# Side-chain replacements in a nanobody designed against a PH domain protein

A β-sheet surface that mixes aromatic rings with lysines sets a binder two tasks at once: covering the nonpolar groups and accommodating the charges beside them. The site considered here is of this kind. It belongs to an SOS1/NGEF-like PH domain-containing protein from Rhabditomorpha, and the sequence used may represent a single domain.

Target sequence: MDSFEVAEGDEPSKERYVFLFKNKLMITDKNDRTTPATYTHCATIRLDKYTVTTHALHEDTIILKPKELGLPQFSLKPKDSGTAEYVRKAWLKDIAEEQEAYGKRAF

Starting nanobody (VHH): EVQLQASGGGLVQAGGSLRLSCAASRSISSFPLMGWYRQAPGKQRELVASILSDGSTIYPDSVKGRFAISRDNAENTVYLQMNSLKPEDTAVYYCNTEDSARDEFWGQGTQVTVSS

Predicted starting complex, target first:
């Protein structure tokens, strides 16, 4: 789990906490007043329905482009500019590994 | 492999409460994600609640403040306490889990019907 500036479709970007699970990302908002933490679910991204790439001009930004009509595009920009490239590389690697593993099971 | 048994559904009047249980066939203490989903006729299955191994929880806005997920590792059971129920909460409720190998397991559904 890491925090990102997330844009869904045409909506303005907002700070979100993103979890990677089996074949999905969960996009959440964190409630800072609880222990253990409580999160509000905002969206689920089914990884088999998305192509993952990077922005041509903003190399720290991950782009999730839908394979199907009616699904929104997402952009994930690491919040901390000092670690942004490291976070982007780690997440791209982890997402690619999950997509490959799911493809083998589903195919 | 794990088998999940959901129970506790039923008919209740609006404003009422129900507690769902999901009993697992083996220890749940190491599972990174357990949760509840629901599906109403003609609608897509949607997340209702998740609980992580560290006790963190995730809820959609539609149930936040009304539903509470918890787990009892000694009983290998996950609970969903549903309060202030509304007719729009009517659905089949399913529990699920992912184990450490990211294999996903689903229980059979339990029907919840909320009358006005």

Residues are numbered sequentially along each chain, not by an antibody scheme. All structures and effects come from computation, and none has been measured experimentally.

In the starting model, the binder's CDR2 runs alongside a target strand, forming backbone hydrogen bonds with Ala37, Tyr39 and His41. The binder's Leu33, Leu47, Leu52 and Ile58 lie over a patch formed by the target's Phe19, Phe21, Met26, Tyr39 and His41, while CDR3 gathers around the target's Lys22. Each candidate is made from, and compared with, the best design so far.

## L52I

The L52I replacement in CDR2 leaves predicted affinity essentially unchanged. Isoleucine rests on the target's Phe19 and Phe21 just as leucine does, suggesting that these rings accept either arrangement of an aliphatic side chain of this size. Leu52 is retained.

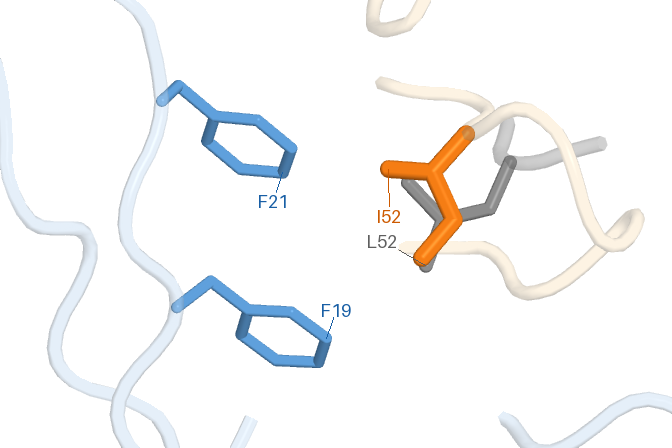
L52I beside the target's Phe19 and Phe21, with the old side chain in gray, the new one in orange and target residues in blue. In every panel, a dashed line is a polar contact in that particular model; some don't hold up in repeat predictions, and the text doesn't count them.

## G55S and S56P

Together, G55S and S56P in CDR2 are expected to reduce affinity. Ser55 lies against the target's Pro36, which glycine only grazes, and Pro56 preserves serine's contact with the target's Tyr39. These contacts do not explain the decline. Exchanging flexible glycine or introducing rigid proline could strain the turn, and neither replacement is kept.

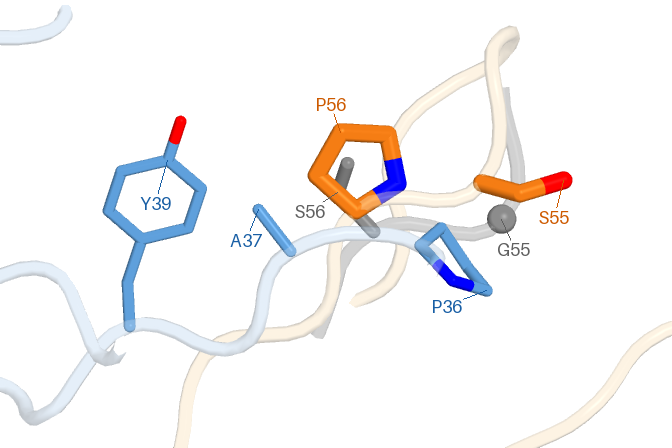
G55S and S56P with the target's Pro36, Ala37 and Tyr39.

## P32Q

With P32Q in CDR1, predicted affinity rises. Neither proline nor glutamine contacts the target consistently here, although the binder's Arg102 gains a contact with the target's Leu20 and loses its backbone hydrogen bond to Lys22. The benefit may be indirect, perhaps from a less constrained loop. This candidate becomes the best design so far.

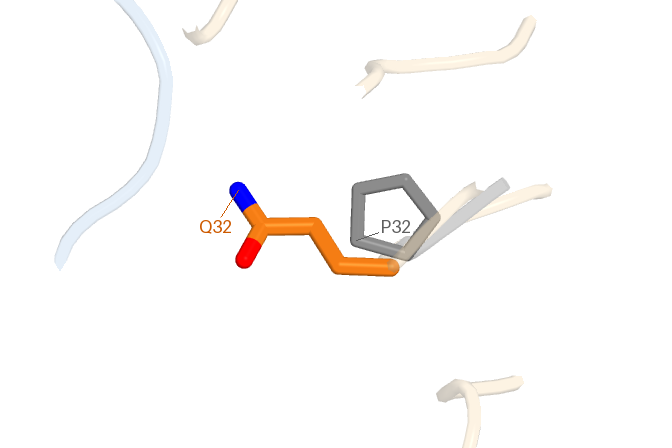
P32Q, with no target residue near enough to be drawn.

## D54W and D103Y

The candidate combining D54W in CDR2 with D103Y in CDR3 is a far poorer predicted binder. The aspartates only brush the target, at Pro36 and Arg105 respectively, yet substituting large aromatic rings leaves no reliable model of the complex. Such sparse contacts cannot explain the effect or show which replacement causes it. Both aspartates stay.

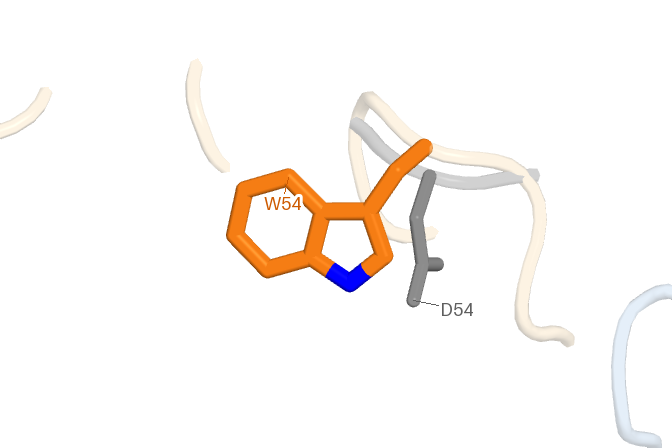
D54W, laid onto the earlier design's pose, with no target residue near enough to be drawn.

## L52V and T57D

Pairing L52V with T57D in CDR2 lowers predicted affinity. Valine still reaches the target's Phe19 and Phe21. Asp57 keeps the backbone hydrogen bond to the target's Tyr39, but loses threonine's bonds to Ala37 and Thr38.

Elsewhere, the binder's Gln32 and Ser56 gain contacts, while its Tyr37, Leu47 and Tyr59 lose theirs with the target's Lys24, Met26 and Thr38, respectively. The binder may be sitting differently on a weakened strand pairing, though the two effects cannot be separated. The pair is discarded.

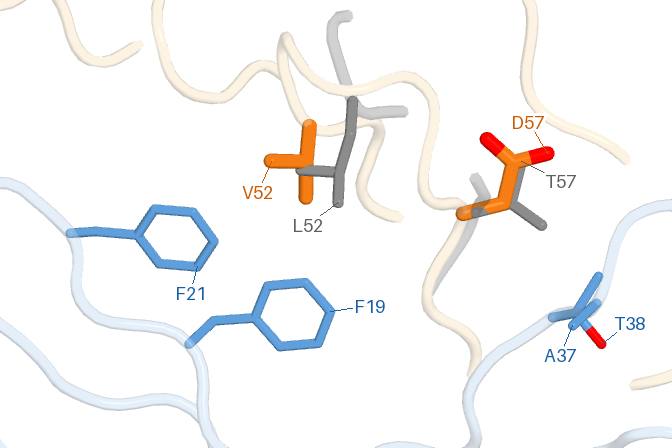
L52V and T57D with the target's Phe19, Phe21, Ala37 and Thr38.

## E98W

E98W in CDR3 is predicted to be strongly damaging. The binder's Glu98 lies against the target's Phe21 and Lys22 and hydrogen-bonds to the Lys22 backbone. Tryptophan contacts Lys22 and Lys24 instead, giving up Phe21 and the hydrogen bond, while the binder's Arg102 leaves the target's Leu20. One inference is that this design misses an acidic group near the target's lysines. Glutamate is kept.

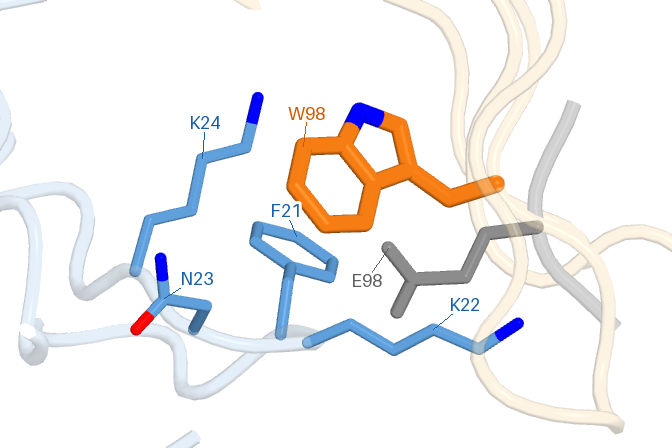
The binder's E98W with the target's Phe21, Lys22, Asn23 and Lys24.

## Y59R

Y59R in CDR2 is predicted to be tolerated, with no clear gain. Arginine loses tyrosine's contact with the target's Thr38 but maintains the backbone hydrogen bonds to Tyr39 and His41, and the binder's Arg102 picks up the target's Phe21. Position 59 appears to work mainly through its backbone. The best design so far is unchanged.

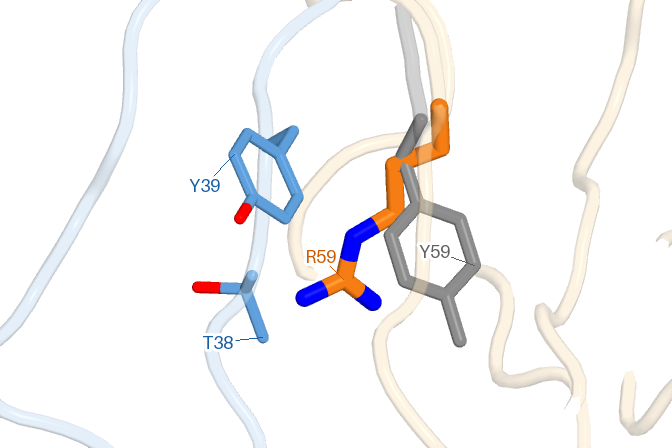
Y59R with the target's Thr38 and Tyr39.

## I58P

Predicted affinity falls sharply with I58P in CDR2. Isoleucine nestles against the target's Phe19, Tyr39 and His41, whereas the proline candidate cannot be placed with confidence. Proline offers less nonpolar reach and restricts the backbone between the strand-pairing residues 57 and 59, either of which could matter. It is not adopted.

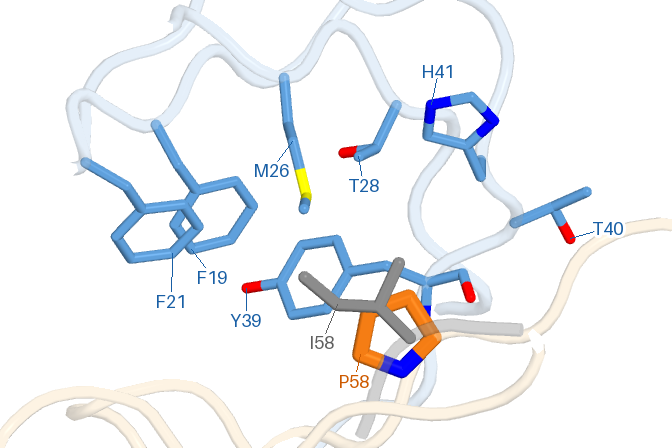
I58P, laid onto the earlier design's pose, with the target's Phe19, Phe21, Met26, Thr28, Tyr39, Thr40 and His41.

## I58Y

The I58Y candidate comes out far behind in the prediction. Isoleucine's fit against the target's Phe19, Tyr39 and His41 again gives way to an uncertain binding arrangement. A long, flat ring is probably too bulky for this space. Taken with proline, it suggests a close requirement for shape, and Ile58 remains.

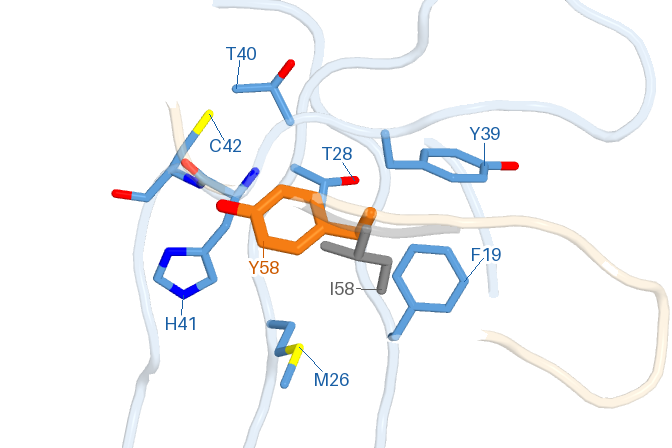
I58Y, laid onto the earlier design's pose, with the target's Phe19, Met26, Thr28, Tyr39, Thr40, His41 and Cys42.

## E98R

E98R in CDR3 is expected to reduce affinity greatly. No dependable pose emerges to replace glutamate's contacts with the target's Phe21 and Lys22. Arginine would bring positive charge toward Lys22 and Lys24 and, like tryptophan, removes an acid from their vicinity, which plausibly accounts for the loss. The replacement is rejected.

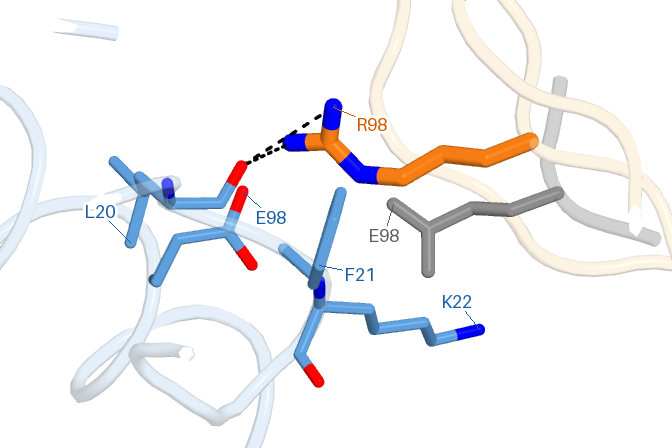
The binder's E98R with the target's Leu20, Phe21, Lys22 and Glu98.

## Y59T

Y59T in CDR2 is predicted to be advantageous. Like arginine, threonine gives up the target's Thr38 while holding the backbone bonds to Tyr39 and His41. In addition, the binder's Ile58 now reaches the target's Met26, and its Lys64 hydrogen-bonds to the target's Asn31.

Since arginine brings no gain, removing the ring is evidently not enough. A short, β-branched residue suits an extended strand and may let its neighbours settle closer. Thr59 joins Gln32 in the best design so far.

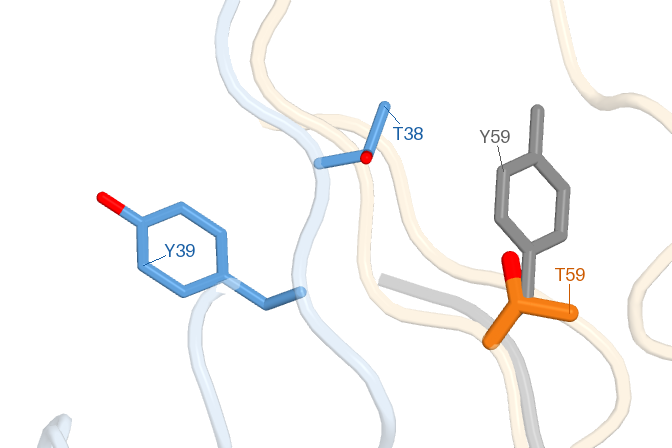
Y59T with the target's Thr38 and Tyr39.

## S56V

S56V in CDR2 gives a poorer predicted binder. Serine touches the target's Ala37 and Tyr39, whereas valine touches Phe19 and Tyr39. The binder's Gln32 gains the target's Phe21, but its Thr57 loses the backbone bond to Ala37, its Lys64 the bond to Asn31, and its Arg102 the contact with Leu20. Extra bulk may displace the end of the paired strand, so serine stays.

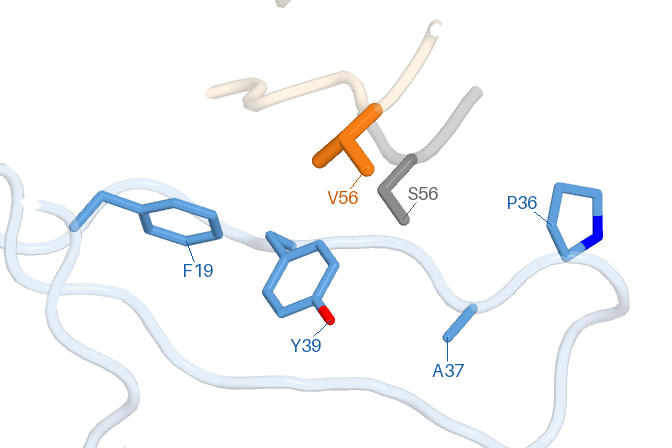
S56V with the target's Phe19, Pro36, Ala37 and Tyr39.

## L33E and E98W

Made together, L33E in CDR1 and E98W in CDR3 are expected to enhance affinity. Glu33 preserves leucine's contact with the target's Phe21 and adds a salt bridge to Lys24. Trp98 gives up glutamate's Phe21 contact and backbone bond to Lys22, and lies against the target's Lys22, Asn23, Arg46 and Tyr102.

The binder's Gln32 now touches the target's Phe21 and hydrogen-bonds to Lys22 and the Leu20 backbone. In exchange, the binder's Ser56, Arg102 and Glu104 lose packing against Tyr39, Leu20 and Lys22, respectively.

The contrast with E98W alone suggests that Glu33 supplies the acid this basic region favors, freeing position 98 for a ring that can lie along lysine and arginine side chains. However, L33E is not tested alone, and Thr59 is now present too, so the credit cannot be assigned. Both replacements are carried forward.

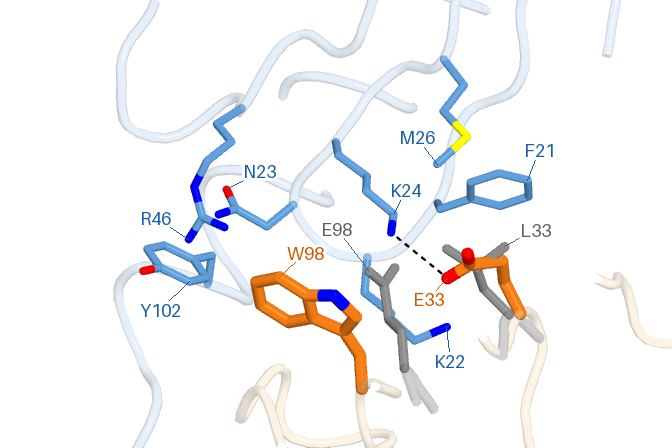
L33E and E98W, with the old binder laid onto the new pose, beside the target's Phe21, Lys22, Asn23, Lys24, Met26, Arg46 and Tyr102.

## G55F and S56P

The combination of G55F and S56P in CDR2 comes out behind in the prediction. Phenylalanine finds no stable partner where glycine skims the target's Pro36. Proline rests on the target's Tyr39, which serine now only brushes, but the binder's Ile58 loses that same ring and its Arg102 loses packing against the target's Glu98. A distorted turn would fit both Pro56 candidates, although each also lacks Gly55. Neither replacement is retained.

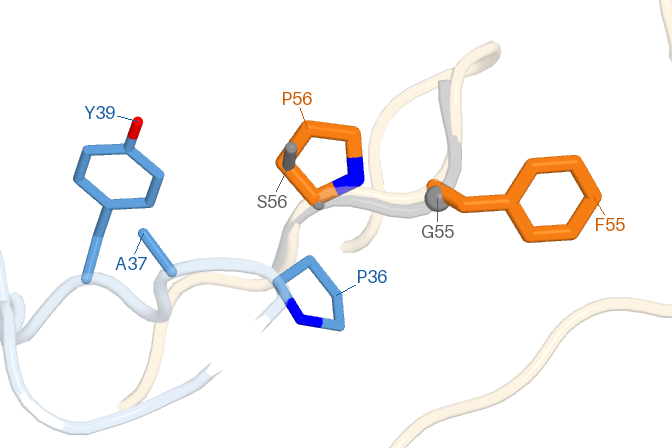
G55F and S56P with the target's Pro36, Ala37 and Tyr39.

## S50G and I58T

S50G with I58T, both in CDR2, is predicted to be severely damaging, and no trustworthy complex is obtained. Ser50 scarcely meets the target's Met26, whereas Ile58 by now contacts its Phe19, Phe21, Met26, Thr28, Tyr39 and His41. Putting a smaller, polar threonine in this largely nonpolar hollow is a likely cause, though glycine could also loosen the binder's strand. Both are set aside.

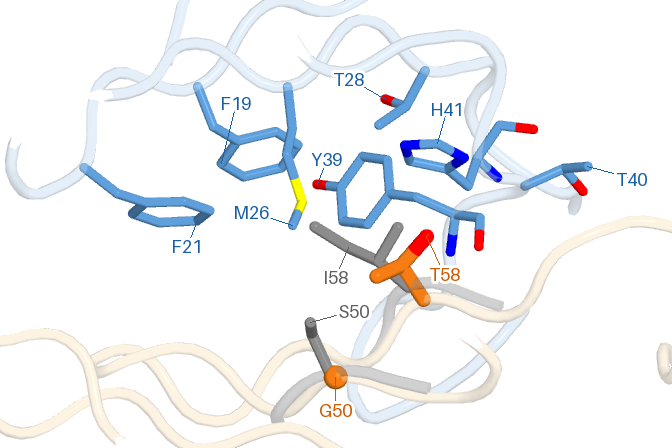
S50G and I58T, laid onto the earlier design's pose, with the target's Phe19, Phe21, Met26, Thr28, Tyr39, Thr40 and His41.

## S56E

With S56E in CDR2, predicted affinity falls. Serine lightly touches the target's Pro36, Ala37 and Tyr39, while glutamate both packs against Tyr39 and hydrogen-bonds to it. However, the binder's Ile58 loses that ring, its Thr57 the backbone bond to Ala37, and its Gln32 the bond to Lys22. As with valine, a larger side chain seems to gain local contact at the expense of strand pairing. Ser56 is kept.

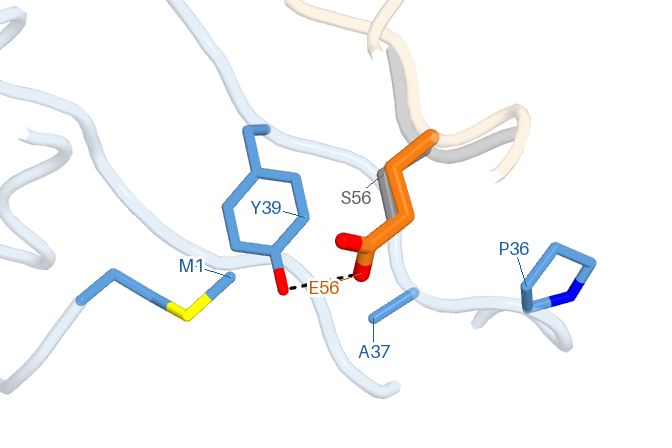
S56E with the target's Met1, Pro36, Ala37 and Tyr39.

## What the target asks of a binder

The best design overall carries P32Q, L33E, Y59T and E98W. It is a far better predicted binder than the starting nanobody, and its interface is modelled with confidence.

Final sequence: EVQLQASGGGLVQAGGSLRLSCAASRSISSFQEMGWYRQAPGKQRELVASILSDGSTITPDSVKGRFAISRDNAENTVYLQMNSLKPEDTAVYYCNTWDSARDEFWGQGTQVTVSS

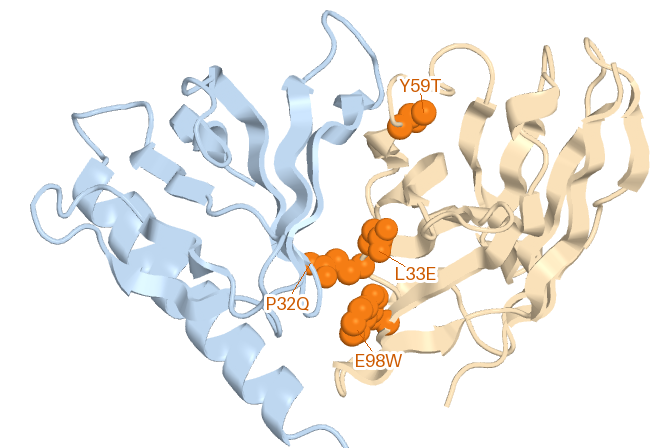
The whole final complex, with the target in pale blue, the binder in pale orange and side chains that differ from the start as orange spheres.

The predictions favor a CDR2 strand whose residues 57 and 59 pair with the target's backbone at Ala37, Tyr39 and His41, with threonine at both positions. Between them, isoleucine at 58 fills the nonpolar hollow. Leucine or isoleucine at 52 covers the target's Phe19 and Phe21, while the framework's Leu47 covers Met26 and His41.

At the basic end of the site, the predictions favor the binder's Gln32 beside the target's Lys22, and its Glu33 paired with Lys24 in combination with Trp98 against Arg46 and Tyr102. In the final model, the binder's Arg102 and Glu104 also form salt bridges with the target's Glu98 and Arg46, respectively, although Arg102 sits near the like charge of Lys22.

The predictions argue against replacing the binder's Ile58, enlarging Ser56, altering the Gly55–Ser56 turn, or placing aromatic rings at both 54 and 103. They also disfavor removing the binder's Glu98 without supplying another acid near the target's lysines.